# Fitting a nanobody to a Pseudomonas RES domain protein

A surface that mixes hydrocarbon, charge and exposed backbone poses a chemical problem: a binder must cover the nonpolar parts without leaving the polar groups stripped of water and unpaired. The site on this target, an RES domain-containing protein from Pseudomonas, was such a surface, assembled from helices, strands and loops.

Target sequence: MLAWRIAKAGDIEDLSGSGAAMFGGRWNHPDHAALYLSLNPAECALDTLLLAGHVPEWPLKLMTLRLPDDPALYRHPMPAELPAGWDALPANSPGMDFGSRWLERGEQLGLILPSVVTGQASGLLINPEHPASSQIHRVEIVDFSYGRPDRKAFC

Starting nanobody sequence: EVQLVESGGGLVQPGRSLTLSCAASGFTVSLYIMGWYRQAPGKQRELVAAINGESTKYADSVKGRFTISRDNAKNSIYLQMNSLRPEDTALYYCAIIGSLLLWGPGFEEPYYWGQGTQVTVSS

Here is the predicted structure of the unmutated complex.
């Protein structure tokens, strides 16, 4: 199956999850390596824009990845399995605890999670320490640009 | 426009305390991963502390002495620095590391920086 990642040109090849390990993310506390992918490239672009807080001016890349198809490598929680408050804005402990415990168990390669914006199951959290992570292949890396919008149009 | 304004630096004696403040405008601090970095003369900028919602992270050299905190009502973050040492002498920067709104972690290096506030620890 395919997944997508957008990152700075200097970071795009790093699939170790070191940023998540250093600072945490929506679904993990610090000290947990995690790779955040999207099953939808349009949502990947949206998430990158919101993370940067404005249209990024530095060089970006869009990476397409091929992941193993074996369904046993993935967990897709039913809505009832998610902790109360997983969809908080901003992210808080329930979602971070849930993802961190999943990473610590190490039972699957990937965790399919809902977007708090769209409600779609388009988030894919990868455990880079899972043995099957070696089956992740880089299909393509292309230049990515939003263009430069008028700043008054955002205000 | 995004702005970060650090304050509270100064000259202090070893063993004393300081509180640094970072006032933010143009965004809501509670929606972001925020941090303090420092740069001593001739050295590279290094992480001191970061705050991500309920989680905090500290450099080993400051654990137990420094505390990062956030005041959402004042849209500010703070660094409480206790038991200051001469090696803590540096220019201290407030930084935006990432977003807590959507999918993904923060950047490995901060995206936005303040102008910094000088802390000097000497006899």
């Amino acid at each position: 199956m395919l997944a997508w990642r957008i990152a700075k040109a200097g970071d795009i090849e790093d699939l170790s999850g070191s940023g998540a390990a250093m600072f945490g993310g929506r679904w993990n506390h610090p000290d947990h390596a995690a790779l955040y992918l999207s099953l939808n490239p349009a949502e990947c672009a949206l998430d990158t824009l919101l993370l940067a807080g404005h249209v990024p001016e530095w060089p970006l890349k869009l990476m397409t990845l091929r992941l193993p198809d074996d369904p046993a490598l993935y967990r897709h929680p039913m809505p009832a399995e998610l902790p109360a408050g997983w969809d908080a804005l901003p992210a808080n402990s329930p979602g971070m605890d849930f993802g961190s415990r999943w990473l610590e168990r190490g039972e699957q390669l990937g965790l399919i999670l809902p977007s708090v914006v769209t409600g779609q199951a388009s988030g894919l959290l990868i455990n880079p320490e899972h043995p099957a992570s070696s089956q992740i292949h880089r299909v393509e890396i292309v230049d990515f640009s939003y263009g430069r919008p008028d700043r008054k149009a955002f205000c | 426009e995004v702005q970060l304004v650090e304050s509270g630096g100064g000259l202090v004696q070893p063993g004393r305390s300081l509180t640094l403040s970072c006032a933010a405008s143009g965004f809501t601090v509670s929606l972001y991963i925020m941090g303090w970095y420092r740069q001593a003369p001739g050295k590279q900028r290094e992480l001191v502390a970061a705050i991500n919602g309920e989680s905090t992270k500290y450099a080993d050299s400051v654990k137990g002495r420094f505390t990062i905190s956030r005041d959402n009502a004042k849209n500010s973050i703070y660094l409480q620095m206790n038991s200051l040492r001469p090696e803590d002498t540096a220019l201290y920067y407030c930084a935006i590391i990432g977003s807590l709104l959507l999918w993904g972690p923060g950047f490995e290096e901060p995206y936005y920086w303040g102008q910094g506030t000088q802390v000097t620890v000497s006899s």

Every structure and effect described here was computed from a model of the complex rather than measured. Residues are numbered sequentially along each chain, not by an antibody scheme. Each candidate was made from, and compared with, the best design so far, called the working design.

## 1. I33R/G104R

The first candidate combined I33R in CDR1 with G104R in CDR3 and was expected to reduce affinity. Binder Ile33 had rested against target Phe23, while binder Gly104 had grazed target Gly25, Arg26 and Tyr36. The edited complex could not be modelled reliably, so the new contacts were unknown. Either bulky cation may have been hard to accommodate, but their effects could not be separated. The starting sequence remained the working design.

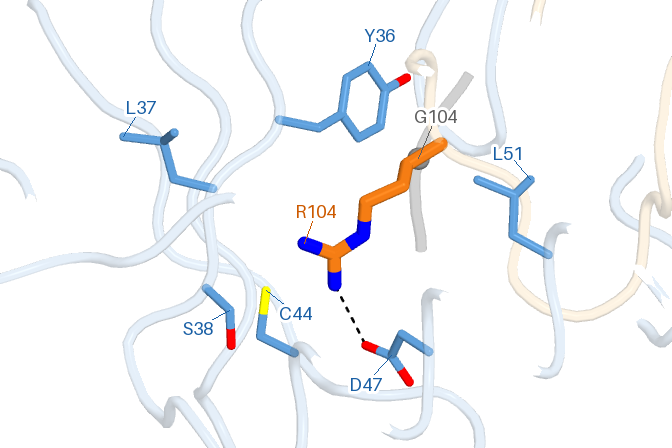
G104R is shown near target Tyr36, Leu37 and Asp47, with the old side chain in gray, the new one in orange and target residues in blue. The close-ups each come from a single predicted structure, whose polar contacts are dashed; a bond that most other predictions lack is treated as absent in the text.

## 2. Y111R

Y111R, in CDR3, was predicted to reduce affinity and was set aside. Binder Tyr111 had lain against target Trp58, and no dependable placement emerged for the arginine variant. A long, charged side chain may have been unsuitable here, although no new contacts were available to support that inference.

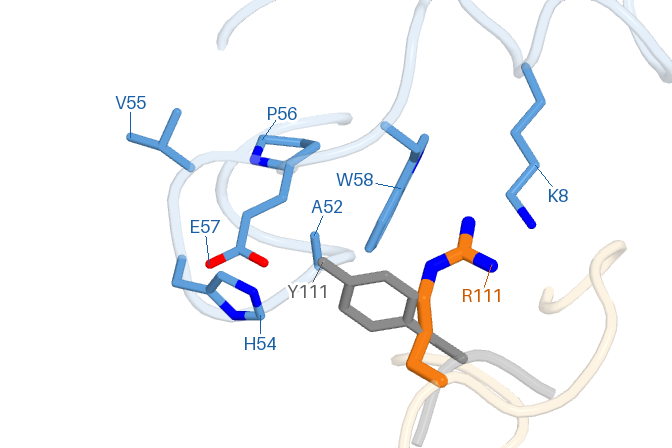
Y111R is shown with target Lys8, His54 and Trp58.

## 3. L31M/N52V

Pairing L31M in CDR1 with N52V in CDR2 left expected affinity about the same. Binder Met31 met target Pro90 as leucine had. Binder Asn52 had hydrogen-bonded to the backbone of target Phe23, whereas valine made only a nonpolar contact with that residue. Both edits could have been harmless in this setting, or their effects could have cancelled. Neither was kept.

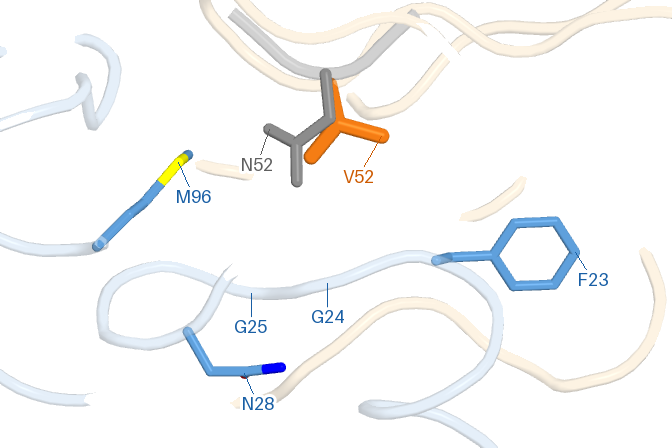
N52V is shown beside target Phe23, Gly24 and Gly25.

## 4. W103F/Y111A

The CDR3 edits W103F/Y111A were expected to have little effect on affinity. Binder Trp103 had occupied a largely hydrophobic pocket formed by target Trp27, Tyr36, Leu37, Leu113, Gly123, Leu124 and Leu125. Phenylalanine reached the same residues but, lacking the indole NH, lost a hydrogen bond to the Leu37 backbone. Binder Ala111 still touched target Trp58. Neither that bond nor the ring at binder position 111 appeared essential, and the working design stayed unchanged.

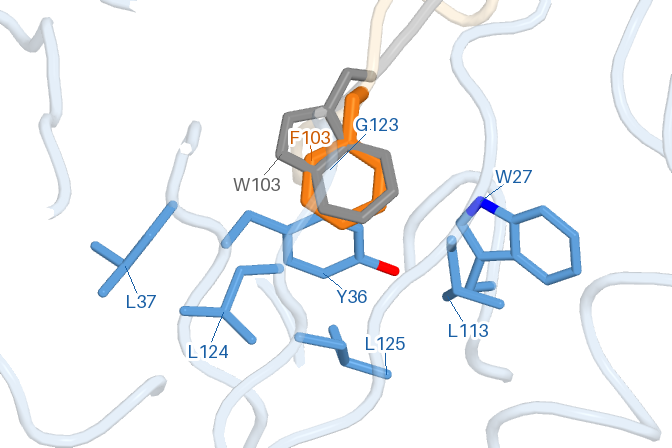
W103F is shown among target Trp27, Tyr36, Leu37 and Leu124.

## 5. P105I

P105I, in CDR3, was expected to enhance affinity. Proline had contacted target Ala20 and Tyr36; isoleucine retained only Tyr36, and binder Leu100 lost its contact with target Pro90. The contacts therefore did not explain the gain. Removing the proline ring may have let the loop settle more comfortably while preserving a nonpolar side chain. This candidate became the working design.

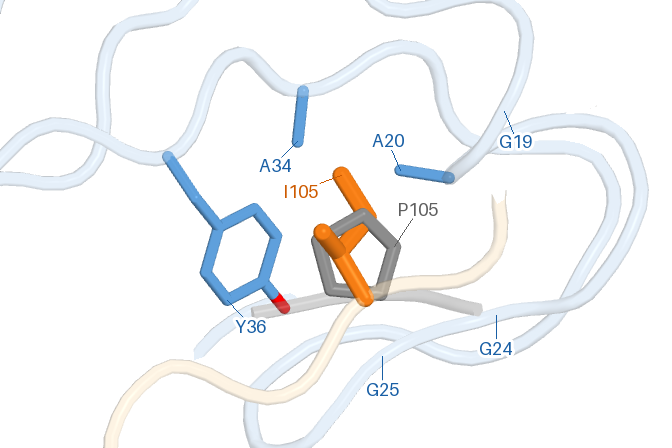
P105I is shown with target Ala20, Gly25 and Tyr36.

## 6. L31N

With L31N in CDR1, predicted affinity was essentially unchanged. In the working design, binder Leu31 leaned on target Leu89, whereas asparagine only brushed Leu89 and Pro90. Elsewhere, binder Leu100 gained a backbone hydrogen bond with target Ala91. The hydrophobic contact at binder position 31 seemed dispensable, but the edit offered no advantage and was not retained.

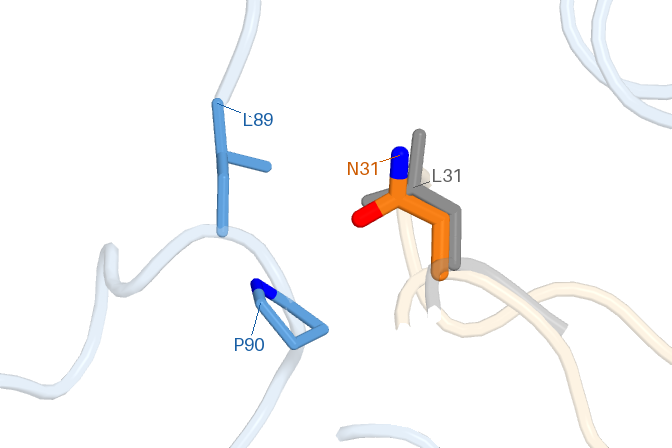
L31N is shown next to target Leu89 and Pro90.

## 7. E54V/K57R

Together, the CDR2 edits E54V/K57R were predicted to enhance affinity. Binder Glu54 had touched target Asn92, and valine added a nonpolar contact with target Met96. Binder Arg57 preserved lysine's contact with target Met22 and its salt bridge to target Asp31, while adding a hydrogen bond to the Met22 backbone. Binder Leu31, Ser55 and Phe107 lost their respective contacts with target Leu89, His29 and Ala7.

Valine suits a methionine neighbour, and arginine's guanidinium group can serve several acceptors at once, so either edit could have helped. Both entered the working design alongside P105I.

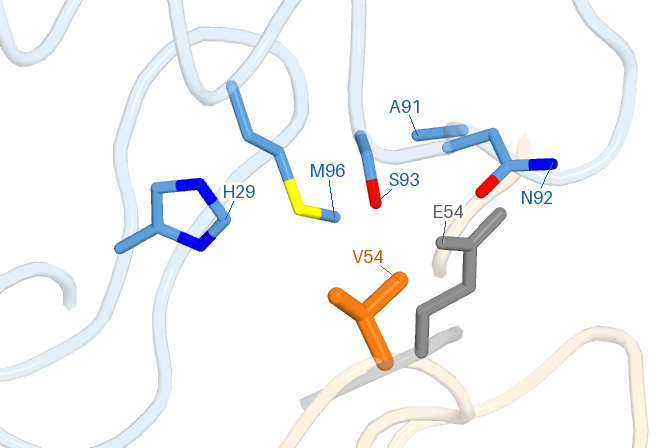
E54V is shown near target Asn92, Ser93 and Met96.

## 8. N52V

Made alone, N52V was expected to reduce affinity. The CDR2 side chain again traded its hydrogen bond to the target Phe23 backbone for a nonpolar contact, and binder Val54 lost touch with target Met96. The same edit had been tolerated in candidate 3, alongside L31M and before Val54 was present. The value of binder Asn52 thus seemed to depend on context, perhaps because it helped position that valine. Asparagine stayed.

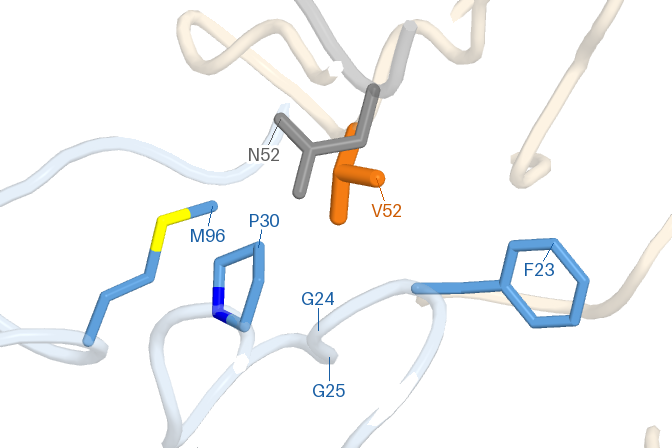
N52V is shown with target Phe23, Gly24 and Met96.

## 9. L102N

L102N, in CDR3, made no clear difference to expected affinity. Binder Leu102 had nestled against target Leu46, Asp47, Leu50 and Val117, with its backbone hydrogen-bonded to target Arg26. Asparagine made only glancing contact with Arg26 and Asp47. The contacts did not explain why so much could be given up, and the working design kept leucine.

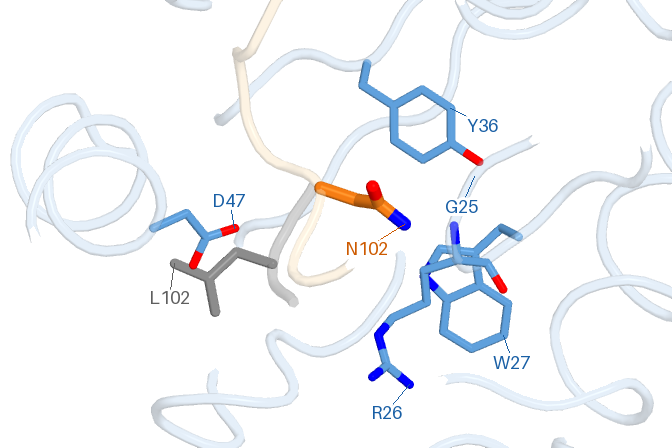
L102N is shown near target Arg26 and Asp47, with the old binder laid onto the new pose.

## 10. V54W

The CDR2 edit V54W was expected to reduce affinity sharply. Valine had contacted target Asn92 and Met96, but tryptophan retained only Met96. Binder Leu47, in the framework, gained a contact with target Met22, and binder Glu108 came near the like-charged target Asp11. The indole was plausibly too large for this position, and the added repulsion may have contributed. The edit was discarded.

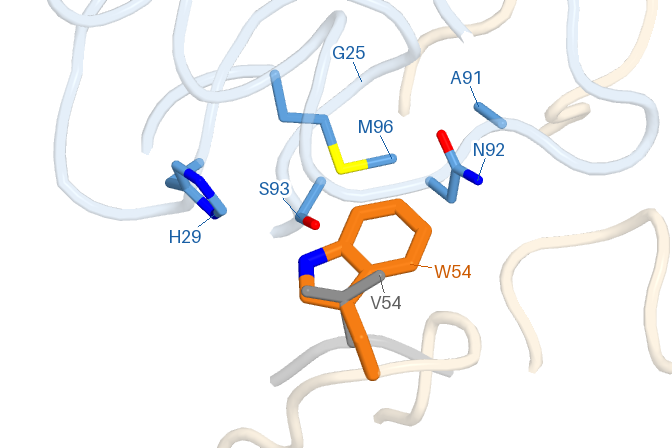
V54W is shown among target His29, Asn92 and Met96.

## 11. G106N/F107W

Predicted affinity held roughly steady with G106N/F107W in CDR3. Binder Gly106 had skimmed target Gly19, Ala20, Phe23 and Gly24, whereas asparagine lay against target Tyr36 and hydrogen-bonded to its backbone. At binder position 107, the larger ring exchanged target Leu51 for Lys8 and Leu60.

The binder also shifted on the target. Among other changes, its Ser99 gained a hydrogen bond to target Asp47 and its Trp103 lost the one to target Leu37. Gains and losses may have balanced, and neither edit was carried forward.

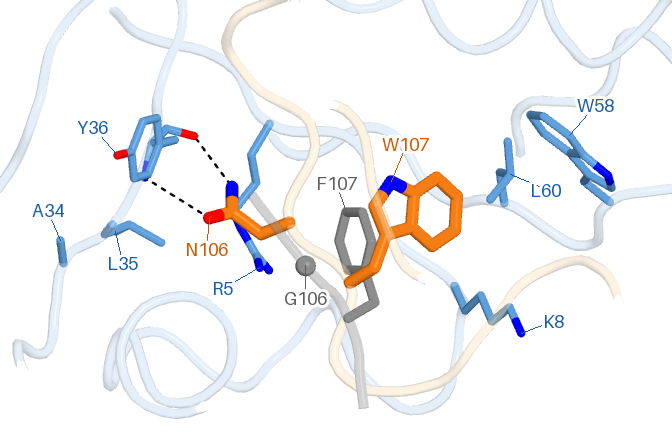
G106N/F107W is shown with target Lys8, Tyr36 and Leu60, with the old binder laid onto the new pose.

## 12. L102F

L102F was expected to leave affinity much as it was. Phenylalanine preserved the CDR3 backbone's hydrogen bond to target Arg26 and the contacts with target Leu50 and Val117, but exchanged Leu46 and Asp47 for Val116. Binder Gly106 gained a backbone hydrogen bond with target Gly24. Taken with L102N, this suggested a position tolerant of both size and polarity. Leucine again remained.

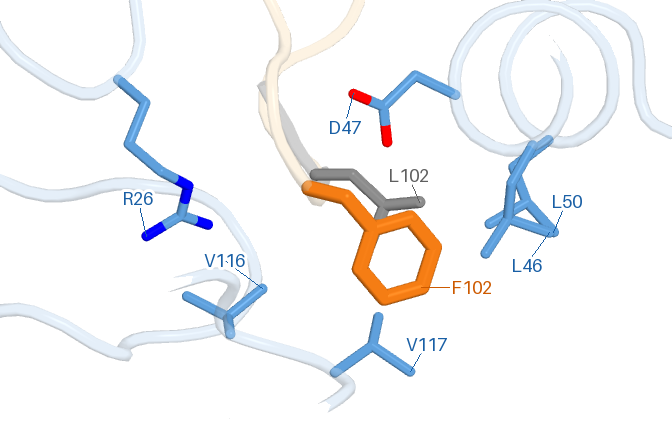
L102F is shown beside target Leu50, Val116 and Val117.

## 13. S99V/W103Y

The CDR3 pair S99V/W103Y was predicted to reduce affinity. Binder Ser99 had rested on target Leu51, which valine scarcely reached. Binder Tyr103 kept target Tyr36 and Leu37, but left Trp27, Gly123 and Leu124 for Ser38 and Cys44, and lost the hydrogen bond to the Leu37 backbone. The binder shifted, and the changes included loss of a hydrogen bond from its Glu108 to target Ser18.

Because phenylalanine had been tolerated at binder position 103, the tyrosine hydroxyl may have suited the hydrophobic pocket poorly. S99V could also have been responsible, and both edits were dropped.

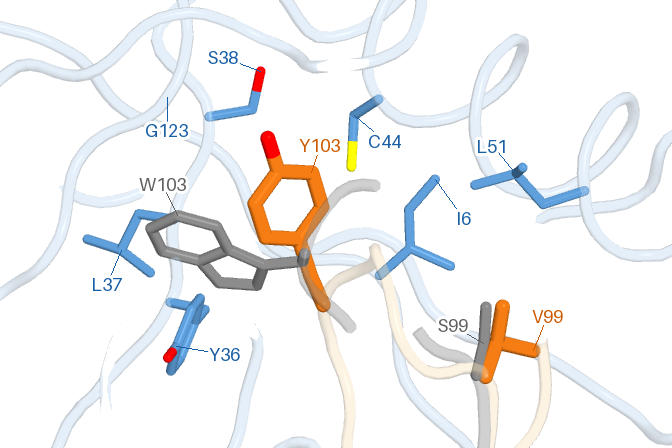
S99V/W103Y is shown with target Tyr36, Leu37, Ser38 and Leu51, with the old binder laid onto the new pose.

## 14. Y111F

Y111F, in CDR3, brought no appreciable change in expected affinity. Phenylalanine contacted target Lys8, Leu51 and Trp58 just as tyrosine did in the working design, suggesting that the hydroxyl contributed little. The edit was not adopted.

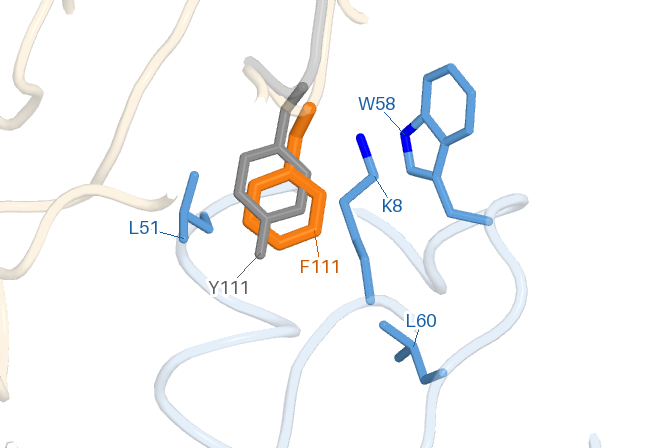
Y111F is shown among target Lys8, Leu51 and Trp58.

## 15. G53S

G53S, in CDR2, was expected to enhance affinity. Binder Gly53 had made no persistent contact with the target, whereas serine hydrogen-bonded to the backbone of target Ala91. The small hydroxyl side chain probably supplied a partner for an exposed peptide group without crowding its neighbours. The edit joined the working design.

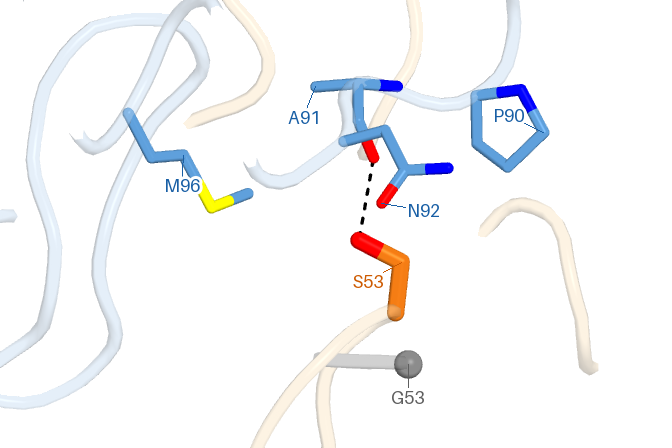
G53S is shown near target Pro90, Ala91 and Asn92.

## 16. S55M

S55M, also in CDR2, was predicted to reduce affinity. Serine had only grazed target Pro30, while methionine settled against it. Binder Arg57 gained a hydrogen bond to the target Ala21 backbone, but binder Gly104 lost its backbone hydrogen bond with target Arg26. The added contacts may not have repaid that disturbance in CDR3, and serine was retained.

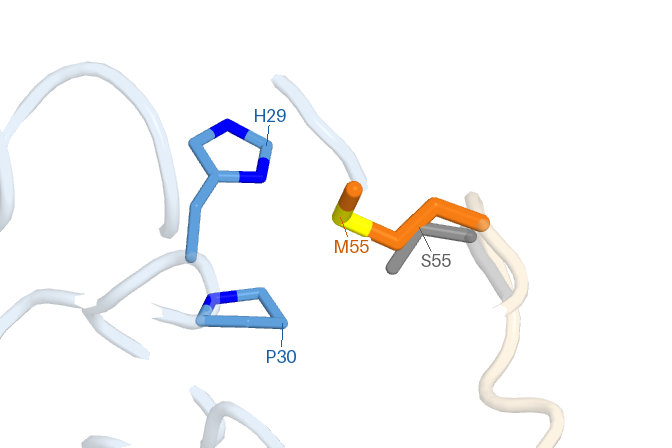
S55M is shown beside target His29 and Pro30.

## The final design and what the target favored

Candidate 15, carrying G53S/E54V/K57R/P105I, was the best overall. Its interface was modelled with confidence, and its edits together were expected to enhance affinity greatly over the start.

Final nanobody sequence: EVQLVESGGGLVQPGRSLTLSCAASGFTVSLYIMGWYRQAPGKQRELVAAINSVSTRYADSVKGRFTISRDNAKNSIYLQMNSLRPEDTALYYCAIIGSLLLWGIGFEEPYYWGQGTQVTVSS

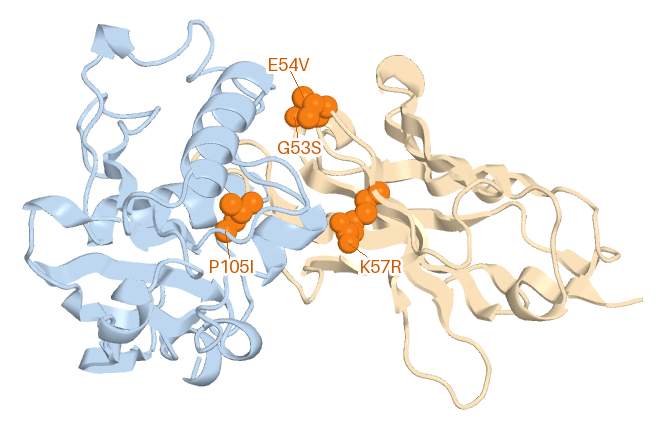
The whole final complex is shown with the target in pale blue, the binder in pale orange and the side chains that differ from the start as orange spheres.

In the final model, binder Ile33, Leu47, Ala50 and Ile97 surrounded target Phe23 with hydrocarbon. CDR3 placed Trp103 in the hydrophobic pocket and used its backbone to hydrogen-bond with target Gly24, Arg26, Asp47 and Ala91. In this loop, the predictions favored isoleucine over proline at 105 and accepted tryptophan or phenylalanine at 103 and an uncharged side chain at 111. Binder positions 31 and 102 tolerated varied replacements.

In CDR2, the predictions favored small side chains that paired with target backbone, Asn52 and Ser53, together with the combination of a compact Val54 beside target Met96 and Arg57 reaching target Met22 and Asp31.

The predictions argued against tryptophan at binder position 54 most strongly, and also against methionine at 55, arginine at 111 and valine at 52 once Val54 and Arg57 were present. I33R/G104R and S99V/W103Y were disfavored as pairs. Overall, they favored closely fitting nonpolar groups and partners for exposed backbone over added bulk alone.